# Antibody Fv variants against the DnaJ J domain

The target is the J domain of the chaperone protein DnaJ from Streptococcus thermophilus.

Target sequence: EYYDRLGLSKDASQDEIKRAYRKLSKKYHPDINKEPGAEEKYKEILEAYETLSDAQKRAAYDQYG

Starting Fv, with heavy chain (HC) and light chain (LC) each numbered sequentially: VH: QVQLVQSGAEVKKPGASVKVSCKASGYNIGFYDTHWVRQAPGQGLEWMGRIRGLRGATKYAPRLQDRVTMTRDTSTSTVYMELSSLRSEDTAVYYCARDYGPLTGLAYWGQGTTVTVSS VL: DVVMTQSPLSLPVTLGQPASISCKSSQSLEDSIGENLLNWFQQRPGQSPRRLIYEASKRFSGVPDRFSGSGSGTDFTLKISRVEAEDVGVYYCMQNIQLPLTFGQGTRLEIK

This is the structural model for those sequences.
Amino acid sequence: EYYDRLGLSKDASQDEIKRAYRKLSKKYHPDINKEPGAEEKYKEILEAYETLSDAQKRAAYDQYG
Amino acid sequence: QVQLVQSGAEVKKPGASVKVSCKASGYNIGFYDTHWVRQAPGQGLEWMGRIRGLRGATKYAPRLQDRVTMTRDTSTSTVYMELSSLRSEDTAVYYCARDYGPLTGLAYWGQGTTVTVSS
Amino acid sequence: DVVMTQSPLSLPVTLGQPASISCKSSQSLEDSIGENLLNWFQQRPGQSPRRLIYEASKRFSGVPDRFSGSGSGTDFTLKISRVEAEDVGVYYCMQNIQLPLTFGQGTRLEIK
């Protein structure tokens, strides 16, 4: 679930989504974190953020999963 | 070493299209946004749009939306910008640039591609 | 759109002297975690832009420490402590708090 990937509840505000993305990106970004699995984790975070940070995509995701 | 290498200069007539390539090395373009910025002679910098490497999602400047298309090919690590229906005011140097890390701006730039639209 | 306004637009400086460039935004550039999303670029004659400063005050890799950035909210400054001949060029501020990305008009730095 995209909310779980960002550590958020389904009623998170857009500001909370941006904040979560900024924090997790600093932790897992491939330019910063070279450990195995970091790249895959960052990809999951980016995918969740891309959907949840757009009001219309988020509304569609919340309705259809 | 992060590097962005663009295709060579183009001379076009009004009404034609131009497609500029931007080949990336030293990183996985699937994890980054690539932006295009242009600069008319003697002028400042104008943002044209960006393409997200993950799924190719695009956002374009409203003034160019009808004429610009950005695509990417992850297998060749190359991003493309195509501008159609060229006008003399489209004469500019076109730059690709990578957004570095989360919301840190345009850290790495290509060398620029001069496009001249002559009547 | 966020409007970015630079001053001065032309800045003649004597070698070895300090230089200061102002950039003002039409709205706050502070993001949700307190970072100011303001960048400074240097464009030398005939070259592509080069990033100097990000997040208002953080020096990008390889940038000499004579370059420093400061400011928050809507008011930002780039300073060069001692101008060298290689510093000739046009300097741009840019915000990345939202799309479209927008730049200041540029400040042309020249040695007089």

Every structure and every effect on binding described here is predicted by computation, not measured.

## HC CDR1 and accompanying substitutions

Design 1 combines HC p.Phe31Glu with HC p.Arg52Lys. At the start, HC Phe31 rests against target Pro30, Glu39, Tyr42 and Lys43, while HC Arg52, in CDR2, lies against target Glu50. For predicted binding to the target, the pair is harmful, and the starting design stays.

The variant cannot be placed reliably on the target, so its contacts are unknown. A carboxylate may be a poor replacement for a nonpolar ring beside target Glu39, but this design does not separate the two substitutions.

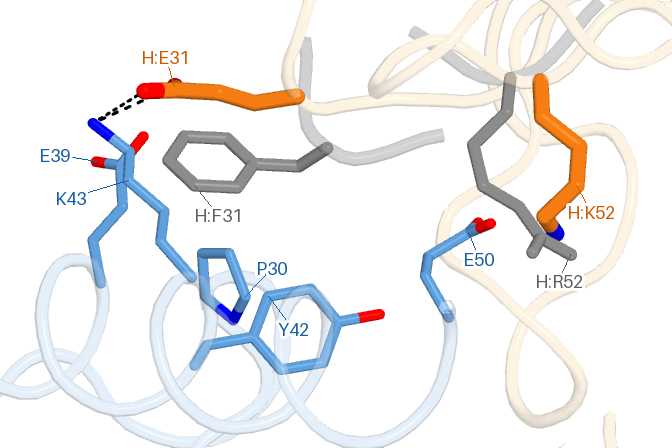
HC p.Phe31Glu and HC p.Arg52Lys, with old side chains in gray, new ones in orange, and target Pro30, Glu39, Tyr42, Lys43 and Glu50 in blue. Throughout, dashed lines are the polar contacts of just the one model drawn; the discussion ignores those that don't recur across predictions.

Design 2 pairs HC p.Phe31Asp with LC p.Ser32Tyr. It replaces the same HC ring, along with an LC CDR1 serine that only grazes target Asp15, Lys18 and Arg19. With both in place, modelled binding is weaker than for the starting design, and neither is kept.

Again, no dependable binding geometry emerges. Both designs with an acid at HC 31 fare poorly, which suggests that the site prefers a nonpolar group, although the LC tyrosine could also contribute.

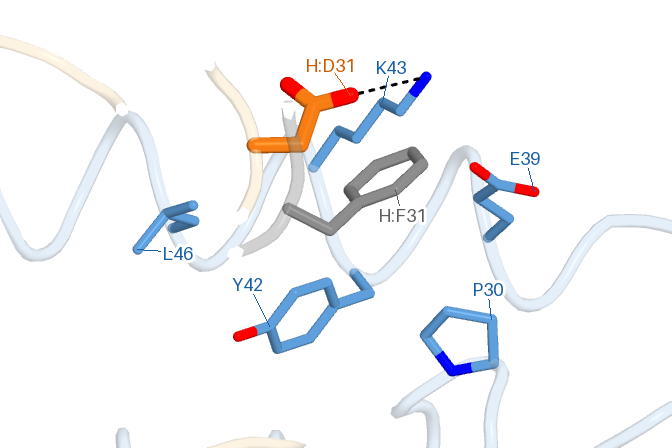
HC p.Phe31Asp with target Pro30, Glu39, Tyr42, Lys43 and Leu46.

Design 3 makes HC p.Phe31Leu alone, exchanging the ring that touches target Pro30, Glu39, Tyr42 and Lys43 for a branched aliphatic group. The predicted effect on binding is favorable, and this becomes the best design so far.

HC Leu31 keeps the contacts with the target helix at Glu39, Tyr42 and Lys43 but gives up target Pro30. HC Arg52 also stops packing against target Glu50. Since the gain comes without added contacts, the likely reason is fit: leucine stays hydrophobic and may settle among the helix side chains more easily than a rigid ring.

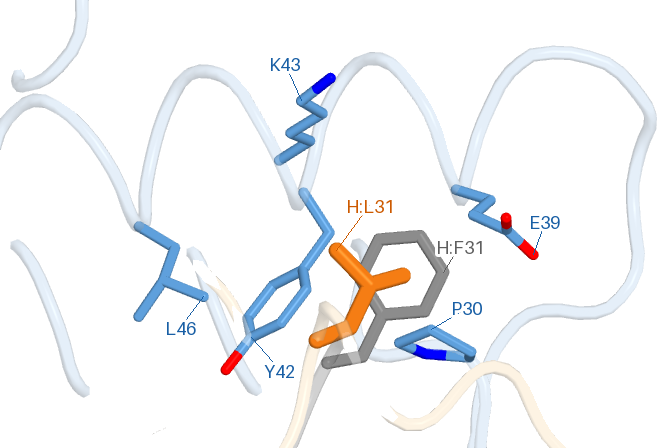
HC p.Phe31Leu with target Pro30, Glu39, Tyr42, Lys43 and Leu46.

Design 4 applies HC p.Leu31Tyr to the leucine now lying against target Glu39, Tyr42 and Lys43. For computed binding, the substitution is harmful, so leucine remains.

HC Tyr31 reaches target Glu39 and Lys43 but not Tyr42, and HC Pro102 loses a contact with target Ser25. Leucine has now outranked both aromatic residues, consistent with a site suited to a compact nonpolar side chain.

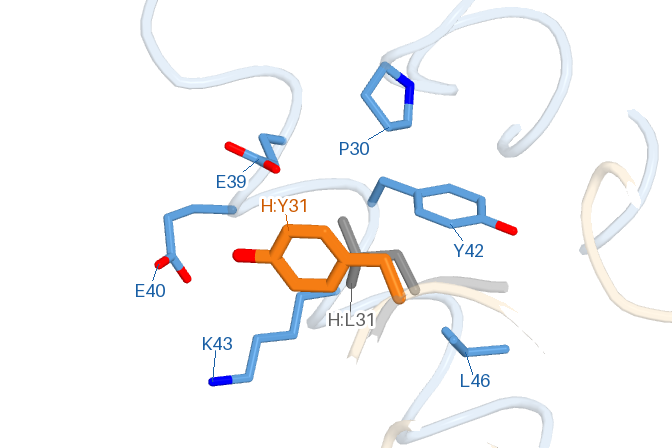
HC p.Leu31Tyr with target Pro30, Glu39, Glu40, Tyr42, Lys43 and Leu46.

Design 5 introduces HC p.Tyr32Phe. The tyrosine sits against target loop residues His29 and Asp31 and hydrogen-bonds to the latter. With phenylalanine in place, predicted binding is far stronger than for the best design so far, and the substitution is carried forward.

HC Phe32 contacts target His29, Pro30 and Tyr42. In HC CDR3, Tyr100 gains a backbone hydrogen bond to target His29, and Pro102 trades target Ser25 for Leu46. There are apparent costs: HC Asp33 comes near the similarly charged target Glu50, and salt bridges are lost from LC Asp31 to target Arg22 and from LC Glu35 to target Lys26. Removing the hydroxyl probably lets the ring take a more nonpolar seat, worth more than the polar contacts it gives up.

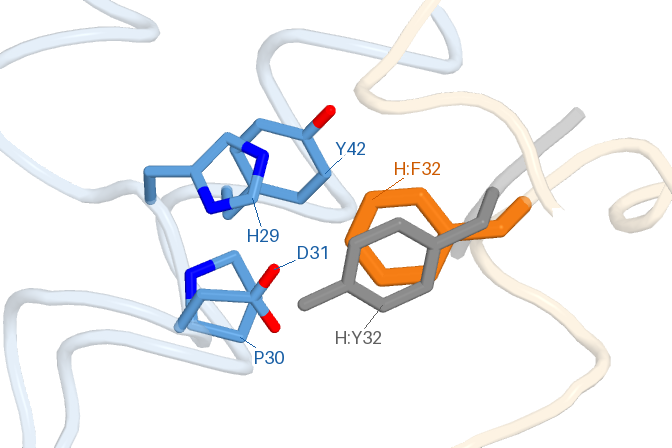
HC p.Tyr32Phe with target His29, Pro30, Asp31 and Tyr42.

Design 6 combines the reversion HC p.Phe32Tyr with HC p.Leu103His. HC Phe32 lies against target His29, Pro30 and Tyr42, while HC Leu103 just brushes target Tyr49. The modelled effect on binding is strongly unfavorable, and both are dropped.

The Fv shifts on the target. HC Tyr32 regains its hydrogen bond to target Asp31 and leaves target Tyr42. HC His103 and LC Ile33 meet target Arg22, which again pairs with LC Asp31, while the HC Tyr100 backbone bond and the contact between HC Pro102 and target Leu46 disappear. This largely undoes the previous rearrangement, suggesting that the hydroxyl favors a poorer placement, though the histidine may share responsibility.

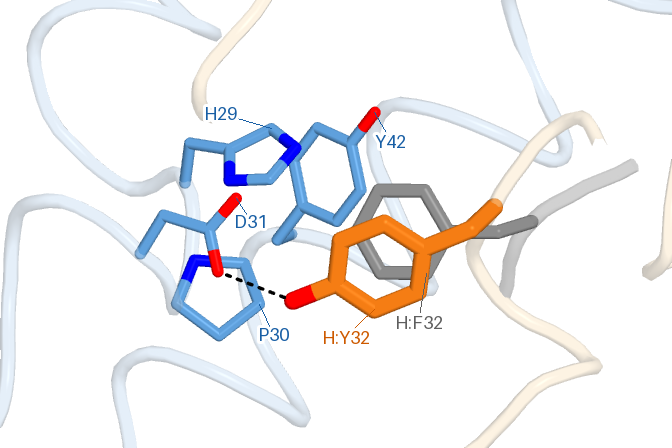
HC p.Phe32Tyr with target His29, Pro30, Asp31 and Tyr42.

## Charges facing target Glu50 and Arg22

Design 7 makes HC p.Arg52Lys and LC p.Glu35Arg. In the best design so far, HC Arg52 forms a salt bridge with target Glu50, and LC Glu35, in CDR1, lies against target Arg22 and forms another. For predicted binding, the pair is beneficial, and both are carried forward.

HC Lys52 preserves its salt bridge. LC Arg35 still touches target Arg22, now with like charges close together. HC Pro102 gains target Glu50, HC Leu31 moves from target Tyr42 to Leu46, and LC Asp31 loses a salt bridge to target Lys18. Charge pairing does not explain the gain. Better HC packing might, but neither substitution can be credited alone.

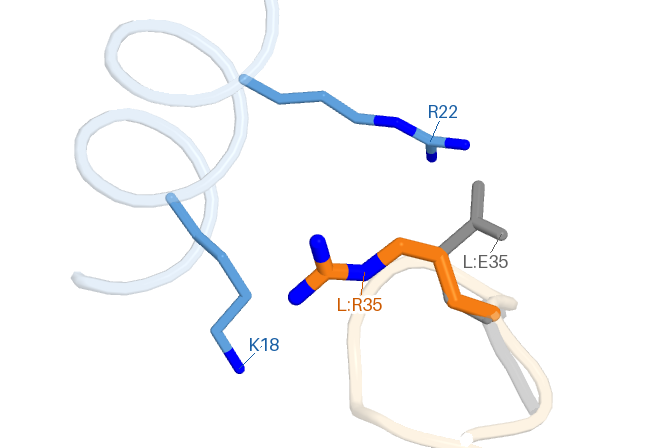
LC p.Glu35Arg with target Lys18 and Arg22.

## HC CDR3 and its surroundings

Design 8 introduces HC p.Tyr100Thr. The tyrosine lies against target His29 and Asp31 and makes a backbone hydrogen bond to that histidine. With threonine in place, computed binding is weaker than for the best design so far, and tyrosine stays.

HC Thr100 retains the backbone bond but loses the packing. HC Pro102 also moves from target Leu46, Tyr49 and Glu50 toward Ser25 and His29. The ring probably both covers the target loop and helps position the rest of CDR3.

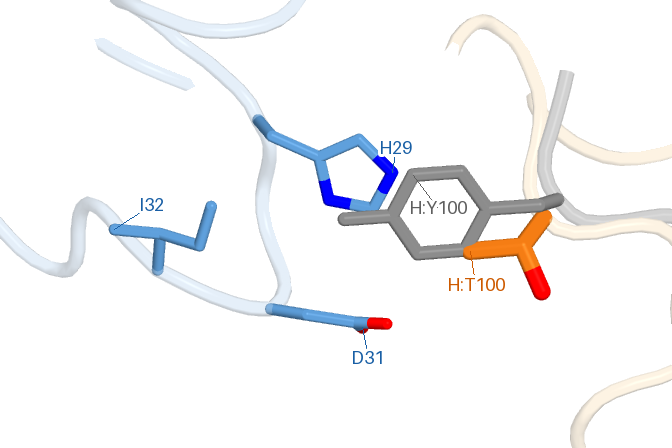
HC p.Tyr100Thr with target His29, Asp31 and Ile32.

Design 9 makes HC p.Gly101Gln, at a glycine in only slight contact with target Tyr21 and Tyr42. The predicted effect on binding is unfavorable, so glycine is retained.

HC Gln101 adds a hydrogen bond to target Tyr21, but HC Tyr100 loses its backbone bond and HC Pro102 loses target Leu46 and Glu50. Making room for the side chain seems to displace both neighbors, costing more than the new bond returns.

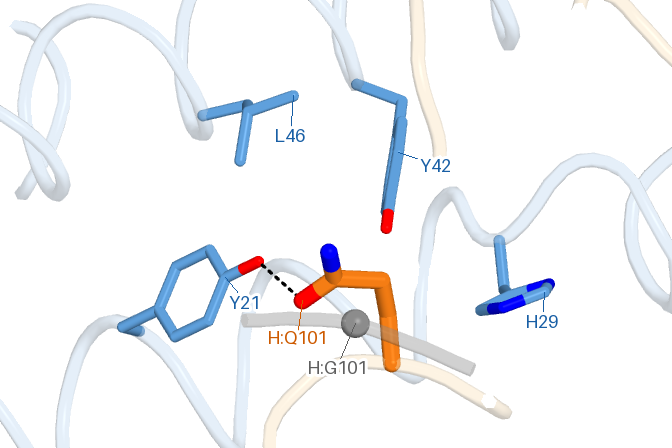
HC p.Gly101Gln with target Tyr21, His29, Tyr42 and Leu46.

Design 10 combines HC p.Lys52Ser with HC p.Tyr108Lys. HC Lys52 pairs with target Glu50, while HC Tyr108, at the end of CDR3, scarcely reaches target Asp31. For modelled binding, the combination is very harmful, and it is not kept.

Neither new residue holds a lasting contact with the target. HC Arg55 takes over the salt bridge to target Glu50, and HC Pro102 loses its contact there. Serine is short and uncharged, so the missing lysine bridge is a plausible cause, but an effect from HC 108 cannot be excluded.

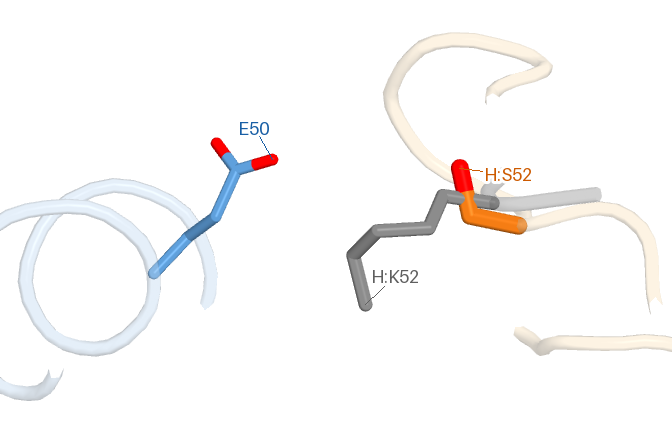
HC p.Lys52Ser with target Glu50.

Design 11 applies HC p.Arg98Thr at the base of CDR3, where the arginine forms a salt bridge with target Asp31. With threonine in place, binding is expected to be far weaker than for the best design so far, and arginine stays.

The variant has no reliable modelled position on the target. Threonine has neither the charge nor the reach of arginine, which suggests that this bridge is an anchor, although the arginine may also support the shape of CDR3.

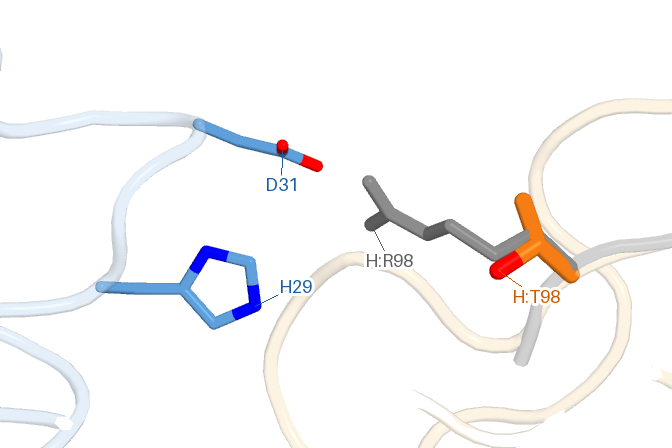
HC p.Arg98Thr, overlaid on the earlier design's pose, with target His29 and Asp31.

## LC CDR1 and the HC loops

Design 12 makes LC p.Asp31Tyr, at an aspartate that now only skims target Lys18. The computed effect on binding is strongly unfavorable, and aspartate remains.

LC Tyr31 lies against target Lys18 and hydrogen-bonds to it. However, LC Ser32 loses its hydrogen bond to target Asp15, HC Leu31 loses target Leu46, and HC Pro102 loses target Glu50. The larger residue may unsettle the wider interface, and it also removes a negative charge near a basic stretch of the target.

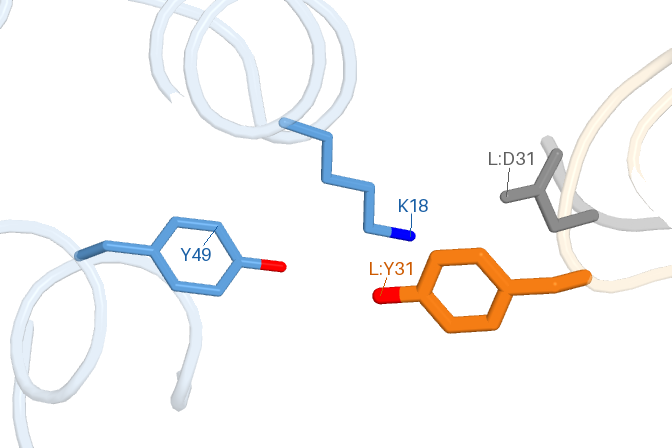
LC p.Asp31Tyr with target Lys18 and Tyr49.

Design 13 introduces HC p.Pro102Gly. The proline nestles among target Tyr21, Leu46, Tyr49 and Glu50. For predicted binding, the substitution is very harmful, so proline is kept.

No trustworthy arrangement of the complex is found. Glycine removes the nonpolar ring and frees the backbone, so the loop probably loses both its packing surface and its rigidity.

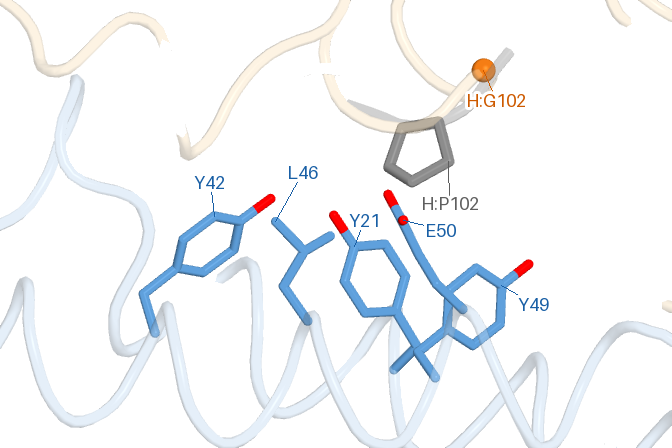
HC p.Pro102Gly, overlaid on the earlier design's pose, with target Tyr21, Tyr42, Leu46, Tyr49 and Glu50.

Design 14 pairs HC p.Asp33Arg with LC p.Ile33Asp. HC Asp33 sits near the negative charge of target Glu50, and LC Ile33 lies across target Asp15, Lys18 and Arg19. With both in place, modelled binding is far weaker than for the best design so far, and neither is carried forward.

HC Arg33 finds no stable target partner, and the bridge from HC Lys52 to target Glu50 disappears. LC Asp33 forms a salt bridge with target Arg19 but leaves target Asp15 and Lys18. The new arginine may repel HC Lys52, and the new aspartate may cover the helix less well than isoleucine. Their shares of the loss are unresolved.

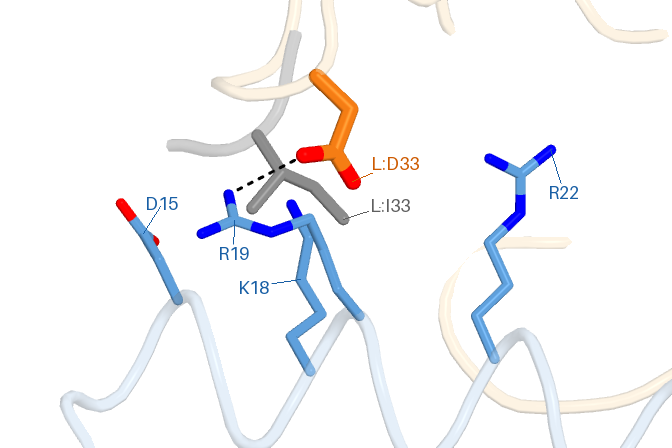
LC p.Ile33Asp with target Asp15, Lys18, Arg19 and Arg22.

Design 15 combines HC p.Tyr100Trp with LC p.Ser32Phe. HC Tyr100 contacts target His29 and Asp31, and LC Ser32 hydrogen-bonds to target Asp15 and Lys18. The predicted effect on binding is strongly unfavorable, and both are dropped.

HC Trp100 keeps the backbone bond, touches target His29 and Ile32, and hydrogen-bonds to target Asp31. LC Phe32 rests on target Asp15 without the serine's hydrogen bonds, and LC Ile33 loses that residue. HC Pro102 again leaves target Glu50. A nonpolar ring among charged target residues is a plausible liability, though the bulk of tryptophan may matter too.

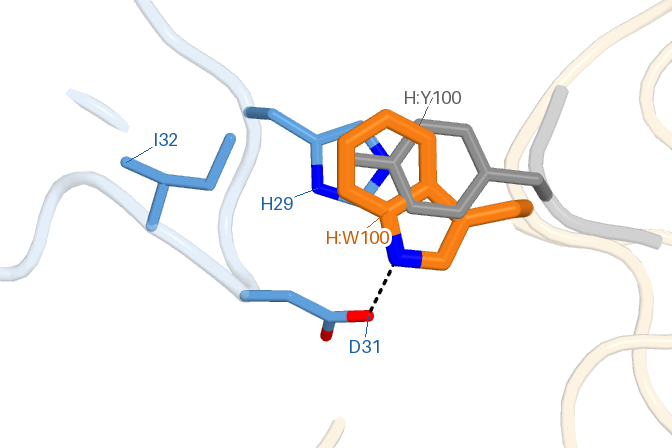
HC p.Tyr100Trp with target His29, Asp31 and Ile32.

## The whole interface

Design 7 is the best overall, carrying HC p.Phe31Leu, HC p.Tyr32Phe, HC p.Arg52Lys and LC p.Glu35Arg. Its predicted binding is far stronger than that of the start, and its interface is modelled with confidence.

Final sequence: VH: QVQLVQSGAEVKKPGASVKVSCKASGYNIGLFDTHWVRQAPGQGLEWMGRIKGLRGATKYAPRLQDRVTMTRDTSTSTVYMELSSLRSEDTAVYYCARDYGPLTGLAYWGQGTTVTVSS VL: DVVMTQSPLSLPVTLGQPASISCKSSQSLEDSIGRNLLNWFQQRPGQSPRRLIYEASKRFSGVPDRFSGSGSGTDFTLKISRVEAEDVGVYYCMQNIQLPLTFGQGTRLEIK

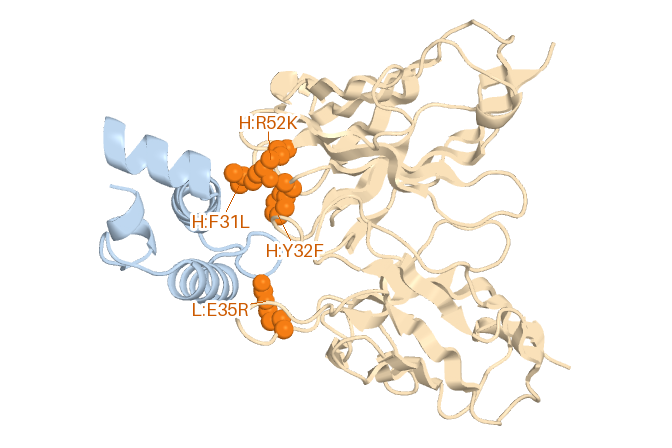
The whole final complex, with the target in pale blue, the binder in pale orange, and side chains that differ from the start as orange spheres.

The predictions favor closely fitted nonpolar residues on the HC: leucine at 31 against target Glu39, Lys43 and Leu46, phenylalanine at 32 against target His29 and Pro30, and proline at 102 among target Tyr21, Leu46, Tyr49 and Glu50. Beside that proline, they favor glycine at HC 101 and a tyrosine at HC 100 that covers the target loop.

Around this core, they favor positive HC side chains facing the target's acids, with HC Arg98 at target Asp31 and HC Lys52 at target Glu50. On the LC, the preferred design keeps Asp31, a small hydrogen-bonding Ser32 and a hydrophobic Ile33 beside target Asp15, Lys18 and Arg19, while LC Arg35 and Glu55 meet target Arg22. Support for HC 52 and LC 32, 33 and 35 comes only from paired substitutions, and LC Glu55 is untested.

The predictions argue against aromatic and probably acidic residues at HC 31, a hydroxyl on the HC 32 ring, smaller residues at HC 98, 100 or 102, and added bulk at HC 101 or LC 31. They also give little reward for a new hydrogen bond or salt bridge when it comes with looser HC CDR3 packing against target Leu46 or Glu50.